# Mutating a minibinder against a bacterial tautomerase

The target is a bacterial tautomerase enzyme.

Target sequence: MVIDVAVMDGDWRQEVRTAVIERILAALADACGLEKPSPTWWVNFRVIDEGSWGSSGGVLSVLSLLDSGVFAEEKAEAIRAALSA

Starting binder sequence: NNNGVLQEVTIEVHPVDKKGNPYLIMIIIVRARGDVSKLVVKLARLIVSIYKGPALLIRVTLSSGKIVDMFVPGDASEKEKERLYRELLRKLNQ

Modelled complex:
Amino acid sequence: MVIDVAVMDGDWRQEVRTAVIERILAALADACGLEKPSPTWWVNFRVIDEGSWGSSGGVLSVLSLLDSGVFAEEKAEAIRAALSA
Amino acid sequence: NNNGVLQEVTIEVHPVDKKGNPYLIMIIIVRARGDVSKLVVKLARLIVSIYKGPALLIRVTLSSGKIVDMFVPGDASEKEKERLYRELLRKLNQ
């Protein structure tokens, strides 16, 4: 099994990505009736920089999404902090 | 329902704003042999647990080209989410 994850940039720090990968593997093991993930499974997790994510007929900006209100406030604040550095 | 055949399933994650506009922000591609429907539902549960906001659209495109949508209101109860997951599984197996 190969799982390929691509996300538009935000607050996808290494520890966040690692935790989600582990949760993906655990969820898939449970779905397969396994006590733990198979060592033959691959998960790739790619974070796509601001300005490189094409969607809805154009380049989707994370700054524009912050104004749309689609993120919970805690996530929005983390994204703003990451972008202002 | 494709025993032994390599399946490629695309899961799109679209947060939805208060005006009803979806925004694609995450793509998961699953390459696995056999029936992937339970795998897809488990991934949908995980995605719903990660994203908080007004609403969420999850779109699944099967290897056949069949598209199955799951719309989750931001204020959905756990009971309502469970119904949505069961409906997703049912649609994937049609």

Every structure and every effect on binding described here is computed from a model's assessment of the interface, and none is measured.

## Trial 1: S49D+Y51F

On the binder's first helix, Ser49 hydrogen bonds to target Arg23, while Tyr51 has no steady partner. What do aspartate and phenylalanine do here?

Result: The pair is predicted to be neutral, so the starting design remains the incumbent, the best so far. Asp49 forms a salt bridge with Arg23 and Phe51 meets target Trp12, without evident net benefit.

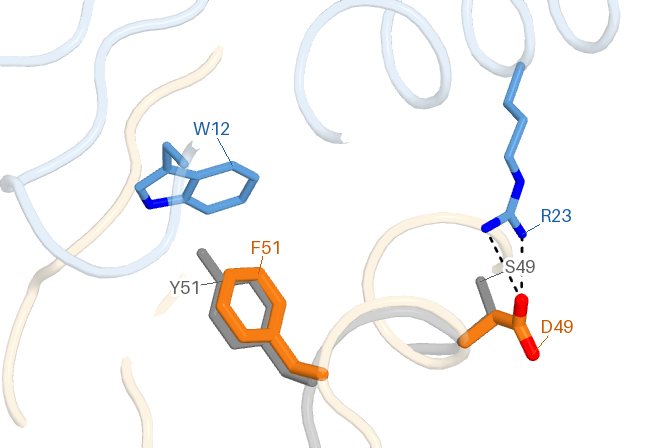
S49D and Y51F beside target Trp12 and Arg23, with old side chains gray, new ones orange and target residues blue. Throughout, dashed lines are the polar contacts of just the one model drawn; the text counts only contacts that most of the models share.

## Trial 2: L39W+L46E

In the same helix, Leu39 rests against target Met1 and Leu28, and Leu46 against Arg23 and Ile24. How do a large ring and an acid compare?

Result: The calculation favors neither version. Trp39 keeps the same partners, while Glu46 forms a salt bridge with target Arg23 and touches Ala27. The charge pairing may offset the lost Ile24 contact.

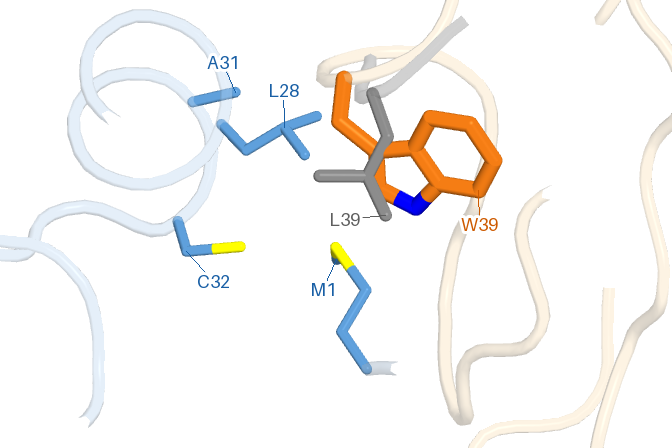
L39W with target Met1, Leu28, Ala31 and Cys32.

## Trial 3: V16L+P22R

Binder loop residues Val16 and Pro22 only graze target Val70 and Ser56, respectively. Do longer side chains make a difference?

Result: The change is computed to be neutral. Both contacts stay marginal, which suggests these positions contribute little.

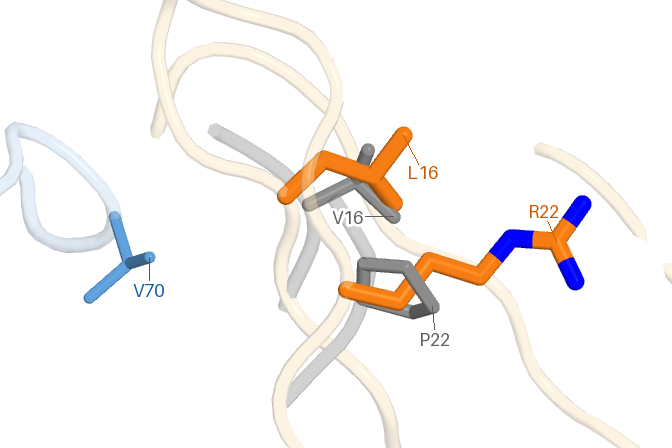
V16L and P22R with target Val70.

## Trial 4: I25V+I29T

The binder's second strand pairs with a target strand: Ile25 bonds backbone to backbone with target Met8, also packing against it, and Ile29 bonds with Asp4. What if both side chains shrink?

Result: Predicted binding is about the same. All these contacts persist, probably because valine and threonine, both beta-branched like isoleucine, suit a strand.

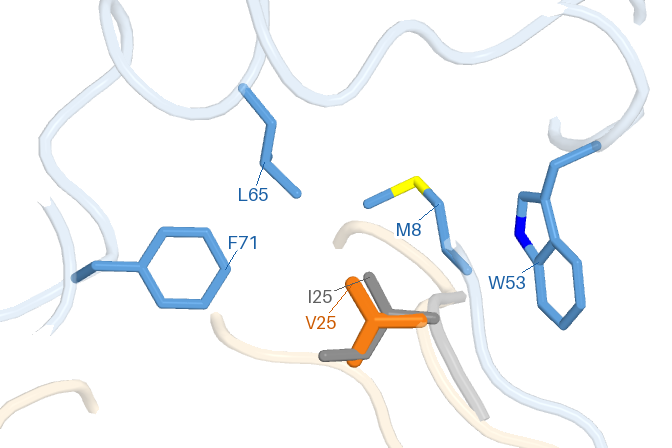
I25V with target Met8, Trp53, Leu65 and Phe71.

## Trial 5: Y23N+R31M

Binder loop residue Tyr23 lies against target Leu60, Leu65 and Val70, and strand residue Arg31 pairs with the backbone of target Val2. How do asparagine and methionine fare?

Result: The calculation disfavors them. Asn23 no longer reaches Leu60, and binder Leu43 loses target Leu28, though Met31 keeps its backbone bond. Removing a ring from a hydrophobic patch is a plausible cost, but R31M could also contribute.

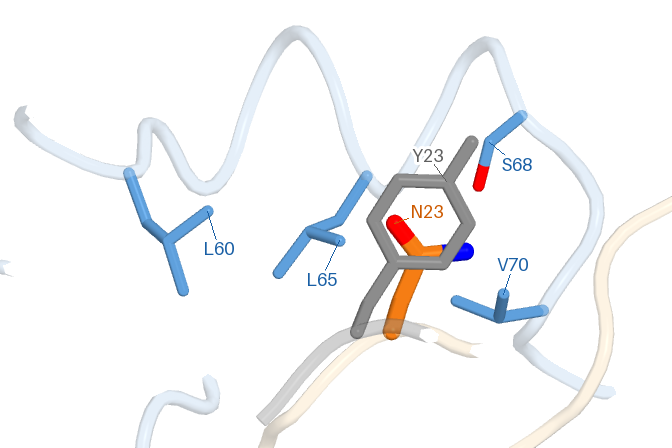
Y23N with target Leu60, Leu65, Ser68 and Val70.

## Trial 6: L24V+G53F

In the binder's loops, Leu24 makes a backbone hydrogen bond to target Trp53, and Gly53 skims target Val70. What follows from trimming one and giving the other a ring?

Result: The mutations are predicted to be neutral. Val24 keeps the bond, Phe53 meets target Phe71, and binder Tyr51 reaches target Trp12 and Lys75. The contacts do not explain why this extra packing earns nothing.

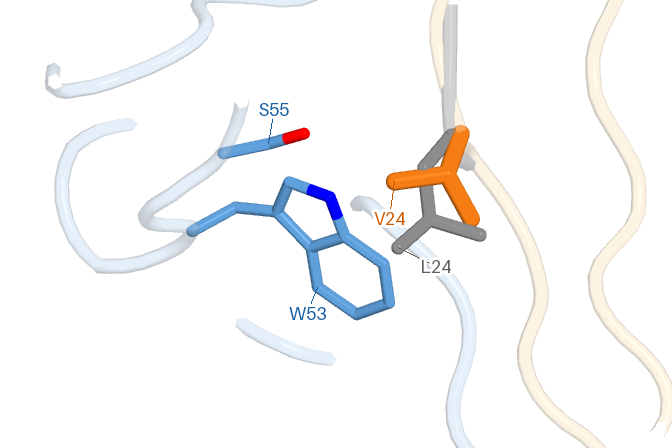
L24V with target Trp53 and Ser55.

## Trial 7: G34R+K42A

Binder loop residue Gly34 has no steady contact. On the helix, Lys42 touches target Ala27 and Ala31 and forms a salt bridge with Asp30. What happens when one site gains a positive charge and the other loses it?

Result: This pair is computed to be favorable and is carried forward in the new incumbent. Arg34 packs against target Cys32, while Ala42 retains only Ala27. The salt bridge appears dispensable, although the gain could come from either mutation.

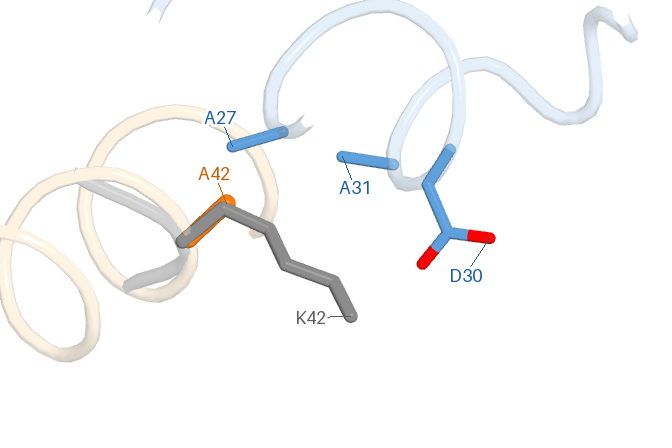
K42A with target Ala27, Asp30 and Ala31.

## Trial 8: D17Y+R31M

Binder loop residue Asp17 brushes target Ser68 and Val70, and Arg31 pairs with target Val2. What does a tyrosine at 17 do alongside methionine at 31?

Result: The combination is predicted to be deleterious, even though Tyr17 packs against Val70 and Met31 keeps the backbone bond. R31M also features in trial 5, hinting that the arginine side chain matters, but neither trial isolates it.

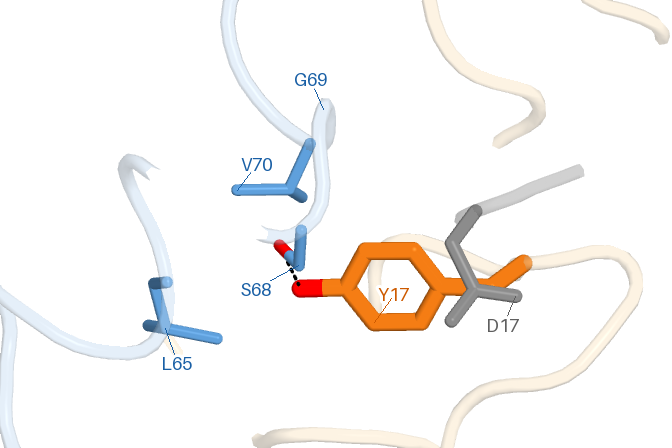
D17Y with target Leu65, Ser68, Gly69 and Val70.

## Trial 9: L39V+P54D

Binder Leu39 contacts target Met1 and Leu28, while Pro54, in the loop after the helix, sits on target Val70. How do valine and aspartate compare?

Result: The calculation finds little difference, and the incumbent stays. Val39 keeps both partners, and Asp54 shifts to target Phe71 and hydrogen bonds to the Ala72 backbone. Together with trial 2, this suggests position 39 accepts hydrophobic residues of quite different sizes.

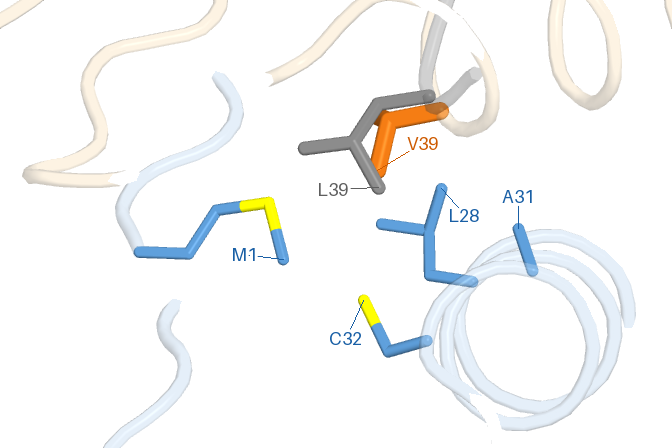
L39V with target Met1, Leu28, Ala31 and Cys32.

## Trial 10: D17A+R34L

Binder Asp17 is at the fringe of target Ser68 and Val70, and Arg34 leans on target Cys32. What if both loop charges give way to nonpolar residues?

Result: The exchange is computed to be unfavorable. Ala17 remains peripheral, and Leu34 has no steady partner. Losing the Cys32 contact may be responsible, though removing Asp17 could matter too.

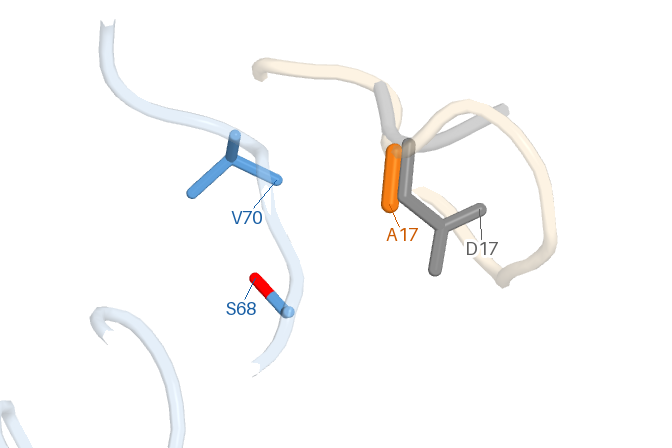
D17A with target Ser68 and Val70.

## Trial 11: L24W+I25N

Where the binder's pairing strand begins, Leu24 and Ile25 make backbone hydrogen bonds to target Trp53 and Met8, respectively. How does this spot take a bulky residue followed by a polar one?

Result: The pair is disfavored by the calculation. Asn25 keeps its bond, but Trp24 trades the Trp53 bond for packing against target Trp12. Binder Tyr23, Ala42 and Pro54 also lose contacts, suggesting a disturbance that spreads across the interface.

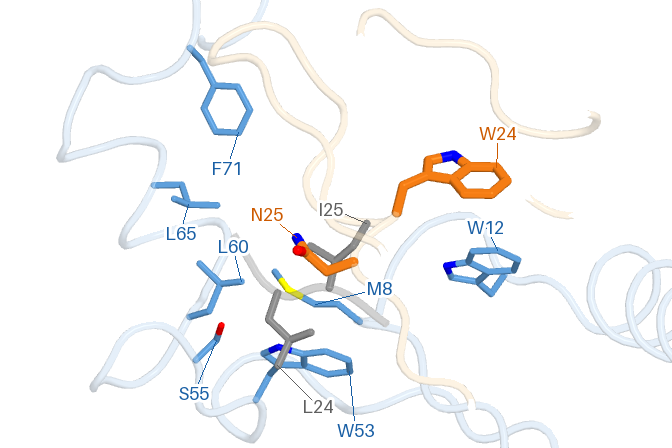
L24W and I25N with target Met8, Trp12, Trp53, Ser55, Leu60, Leu65 and Phe71.

## Trial 12: I27F+K52M

Binder Ile27, mid-strand, pairs with the backbone of target Ala6 and touches Trp53. Loop residue Lys52 bonds backbone to backbone with target Ala72. Do phenylalanine and methionine change anything?

Result: The predicted effect is neutral. Phe27 adds packing against Ala6 and both backbone bonds survive, as is reasonable for bonds that use no side-chain atoms.

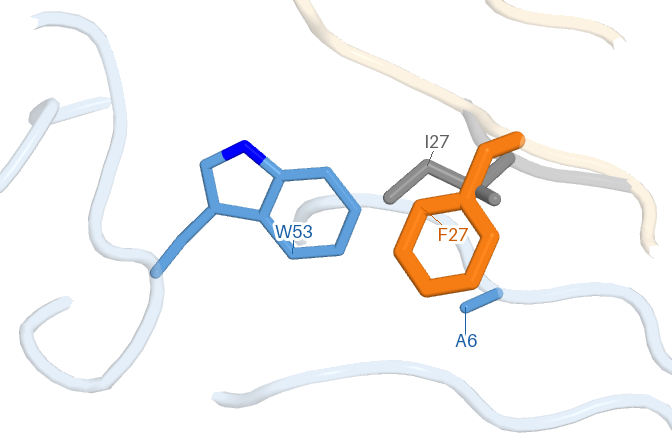
I27F with target Ala6 and Trp53.

## Trial 13: S49D+P54T

Binder Ser49 hydrogen bonds to target Arg23, and Pro54 rests on target Val70. What does aspartate at 49 do when paired with threonine at 54?

Result: The mutations are predicted to be beneficial, and both join the incumbent. Asp49 forms a salt bridge with Arg23, Thr54 hydrogen bonds to the target's Ala72 backbone, binder Ile50 and Tyr51 engage target Lys75, and binder Asp17 settles against Val70. The neutral outcome with S49D in trial 1 hints at a role for Thr54, but the background and partner mutation differ.

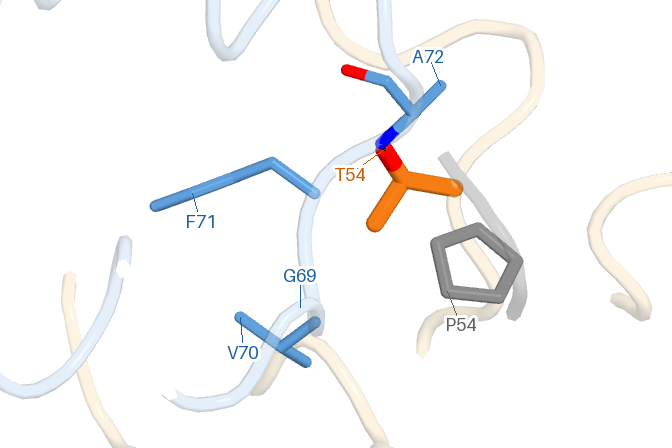
P54T with target Gly69, Val70, Phe71 and Ala72.

## Trial 14: L46V+T54Q

Binder Leu46 packs against target Arg23 and Ile24, while Thr54 bonds to target Ala72. What if the first is shortened and the second lengthened?

Result: The calculation disfavors this variant. Gln54 adds contacts with target Val70 and Phe71, but Val46 loses Ile24, binder Pro15 loses Val70, and binder Ile50 loses its bond to target Lys75. These losses apparently outweigh the additions.

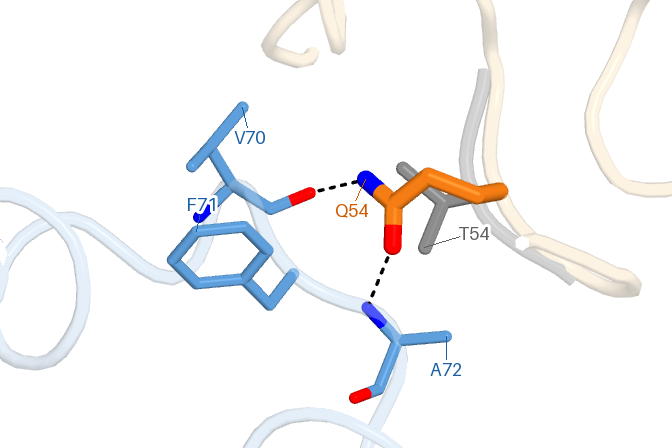
T54Q with target Val70, Phe71 and Ala72.

## Trial 15: P15S+L46K

Pro15, on the binder's first strand, touches target Val70, and Leu46 lies against target Arg23 and Ile24. How do serine and lysine fare?

Result: They are computed to be unfavorable. Ser15 still touches Val70, but Lys46 shifts to target Ala27, and binder Asp49 loses its salt bridge to Arg23. A positive charge may be unwelcome beside that arginine, where glutamate is tolerated in trial 2.

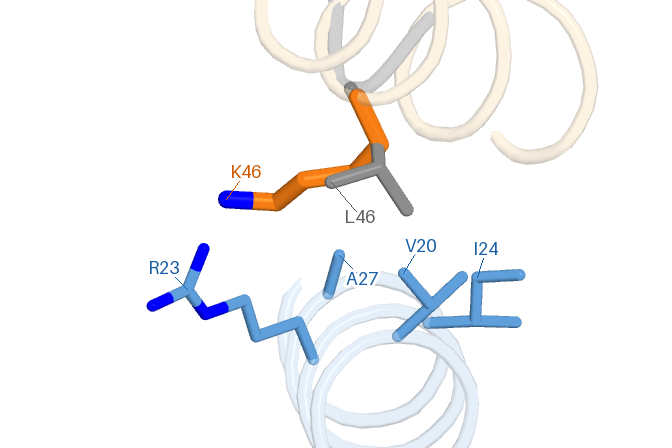
L46K with target Val20, Arg23, Ile24 and Ala27.

## Trial 16: V16M+T54K

Binder Val16 scarcely reaches target Val70, and Thr54 bonds to the target's Ala72 backbone. What do long, flexible side chains do in these loops?

Result: The prediction is deleterious. Met16 stays marginal, while Lys54 packs along target Val70 to Ala72 and moves its hydrogen bond to Gly69. Binder Ile50 and Tyr51 both lose target Lys75, so, as in trial 14, a long residue at 54 may unseat the helix end.

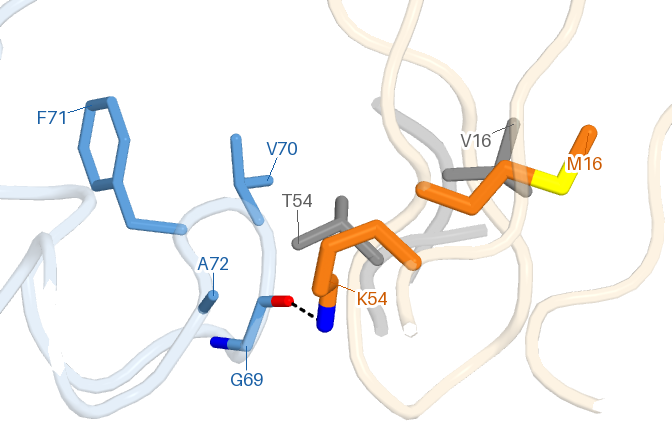
V16M and T54K with target Gly69, Val70, Phe71 and Ala72.

## Trial 17: A42F+I50M

On the binder's helix, Ala42 touches target Ala27, while Ile50 contacts Val20 and makes a backbone hydrogen bond to Lys75. What comes of extending their reach?

Result: The pair is computed to be unfavorable. Phe42 adds target Arg23 and Ile24, and Met50 adds Trp12. However, binder Asp49 loses its salt bridge, Leu43 loses target Leu28, and Arg34 moves from target Cys32 to Met1. The ring may crowd the helix out of its previous fit.

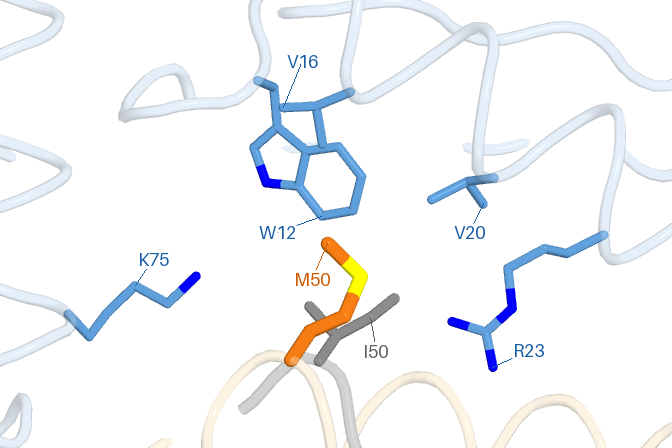
I50M with target Trp12, Val16, Val20, Arg23 and Lys75.

## The final design: G34R+K42A+S49D+P54T

The incumbent from trial 13 is the best of the series. The calculation favors it over the start by a large margin, and its interface is confidently predicted.

Final binder sequence: NNNGVLQEVTIEVHPVDKKGNPYLIMIIIVRARRDVSKLVVALARLIVDIYKGTALLIRVTLSSGKIVDMFVPGDASEKEKERLYRELLRKLNQ

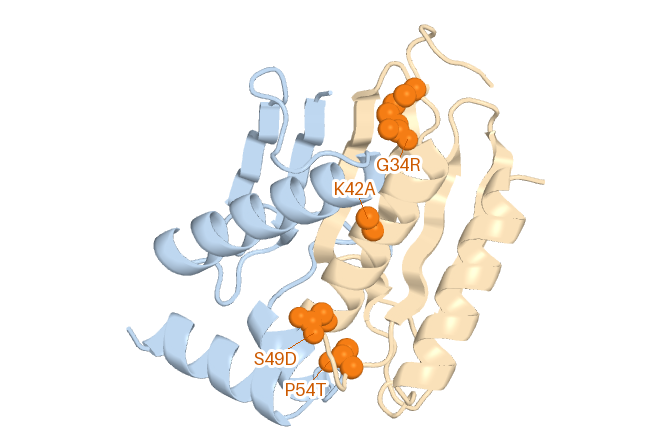
The final complex, with the target pale blue, the binder pale orange and the side chains of G34R, K42A, S49D and P54T as orange spheres.

## What this target wants from a binder

The predictions favor a binder that extends the target's sheet. Binder positions 25, 27, 29 and 31 pair with the backbones of target Met8, Ala6, Asp4 and Val2, while the hydrophobic Met26, Ile28 and Val30 pack against target Val7, Val5 and Ile3. Valine at 25, phenylalanine at 27 and threonine at 29 are tolerated. Arg31 looks worth keeping, and in the final model it forms a salt bridge with target Asp4.

Along the binder's helix, the favored pattern is hydrophobic residues at 39, 43, 46 and 50 facing target Leu28, Ile24 and Val20, with a small residue at 42 and an acid at 49 for target Arg23. In the loops, it is an aromatic residue at 23 over target Leu60 and Leu65, arginine at 34 beside target Cys32, and threonine at 54 bonding to target Ala72.

The disfavored variants suggest avoiding bulk at 42, lysine or valine at 46, long side chains at 54, and tryptophan at 24 combined with asparagine at 25. Because the mutations come in pairs, these preferences are inferences. Several disfavored variants gain contacts locally while losing them elsewhere, so the predictions appear to favor side chains that let the strand, helix and loops all sit on the target at once.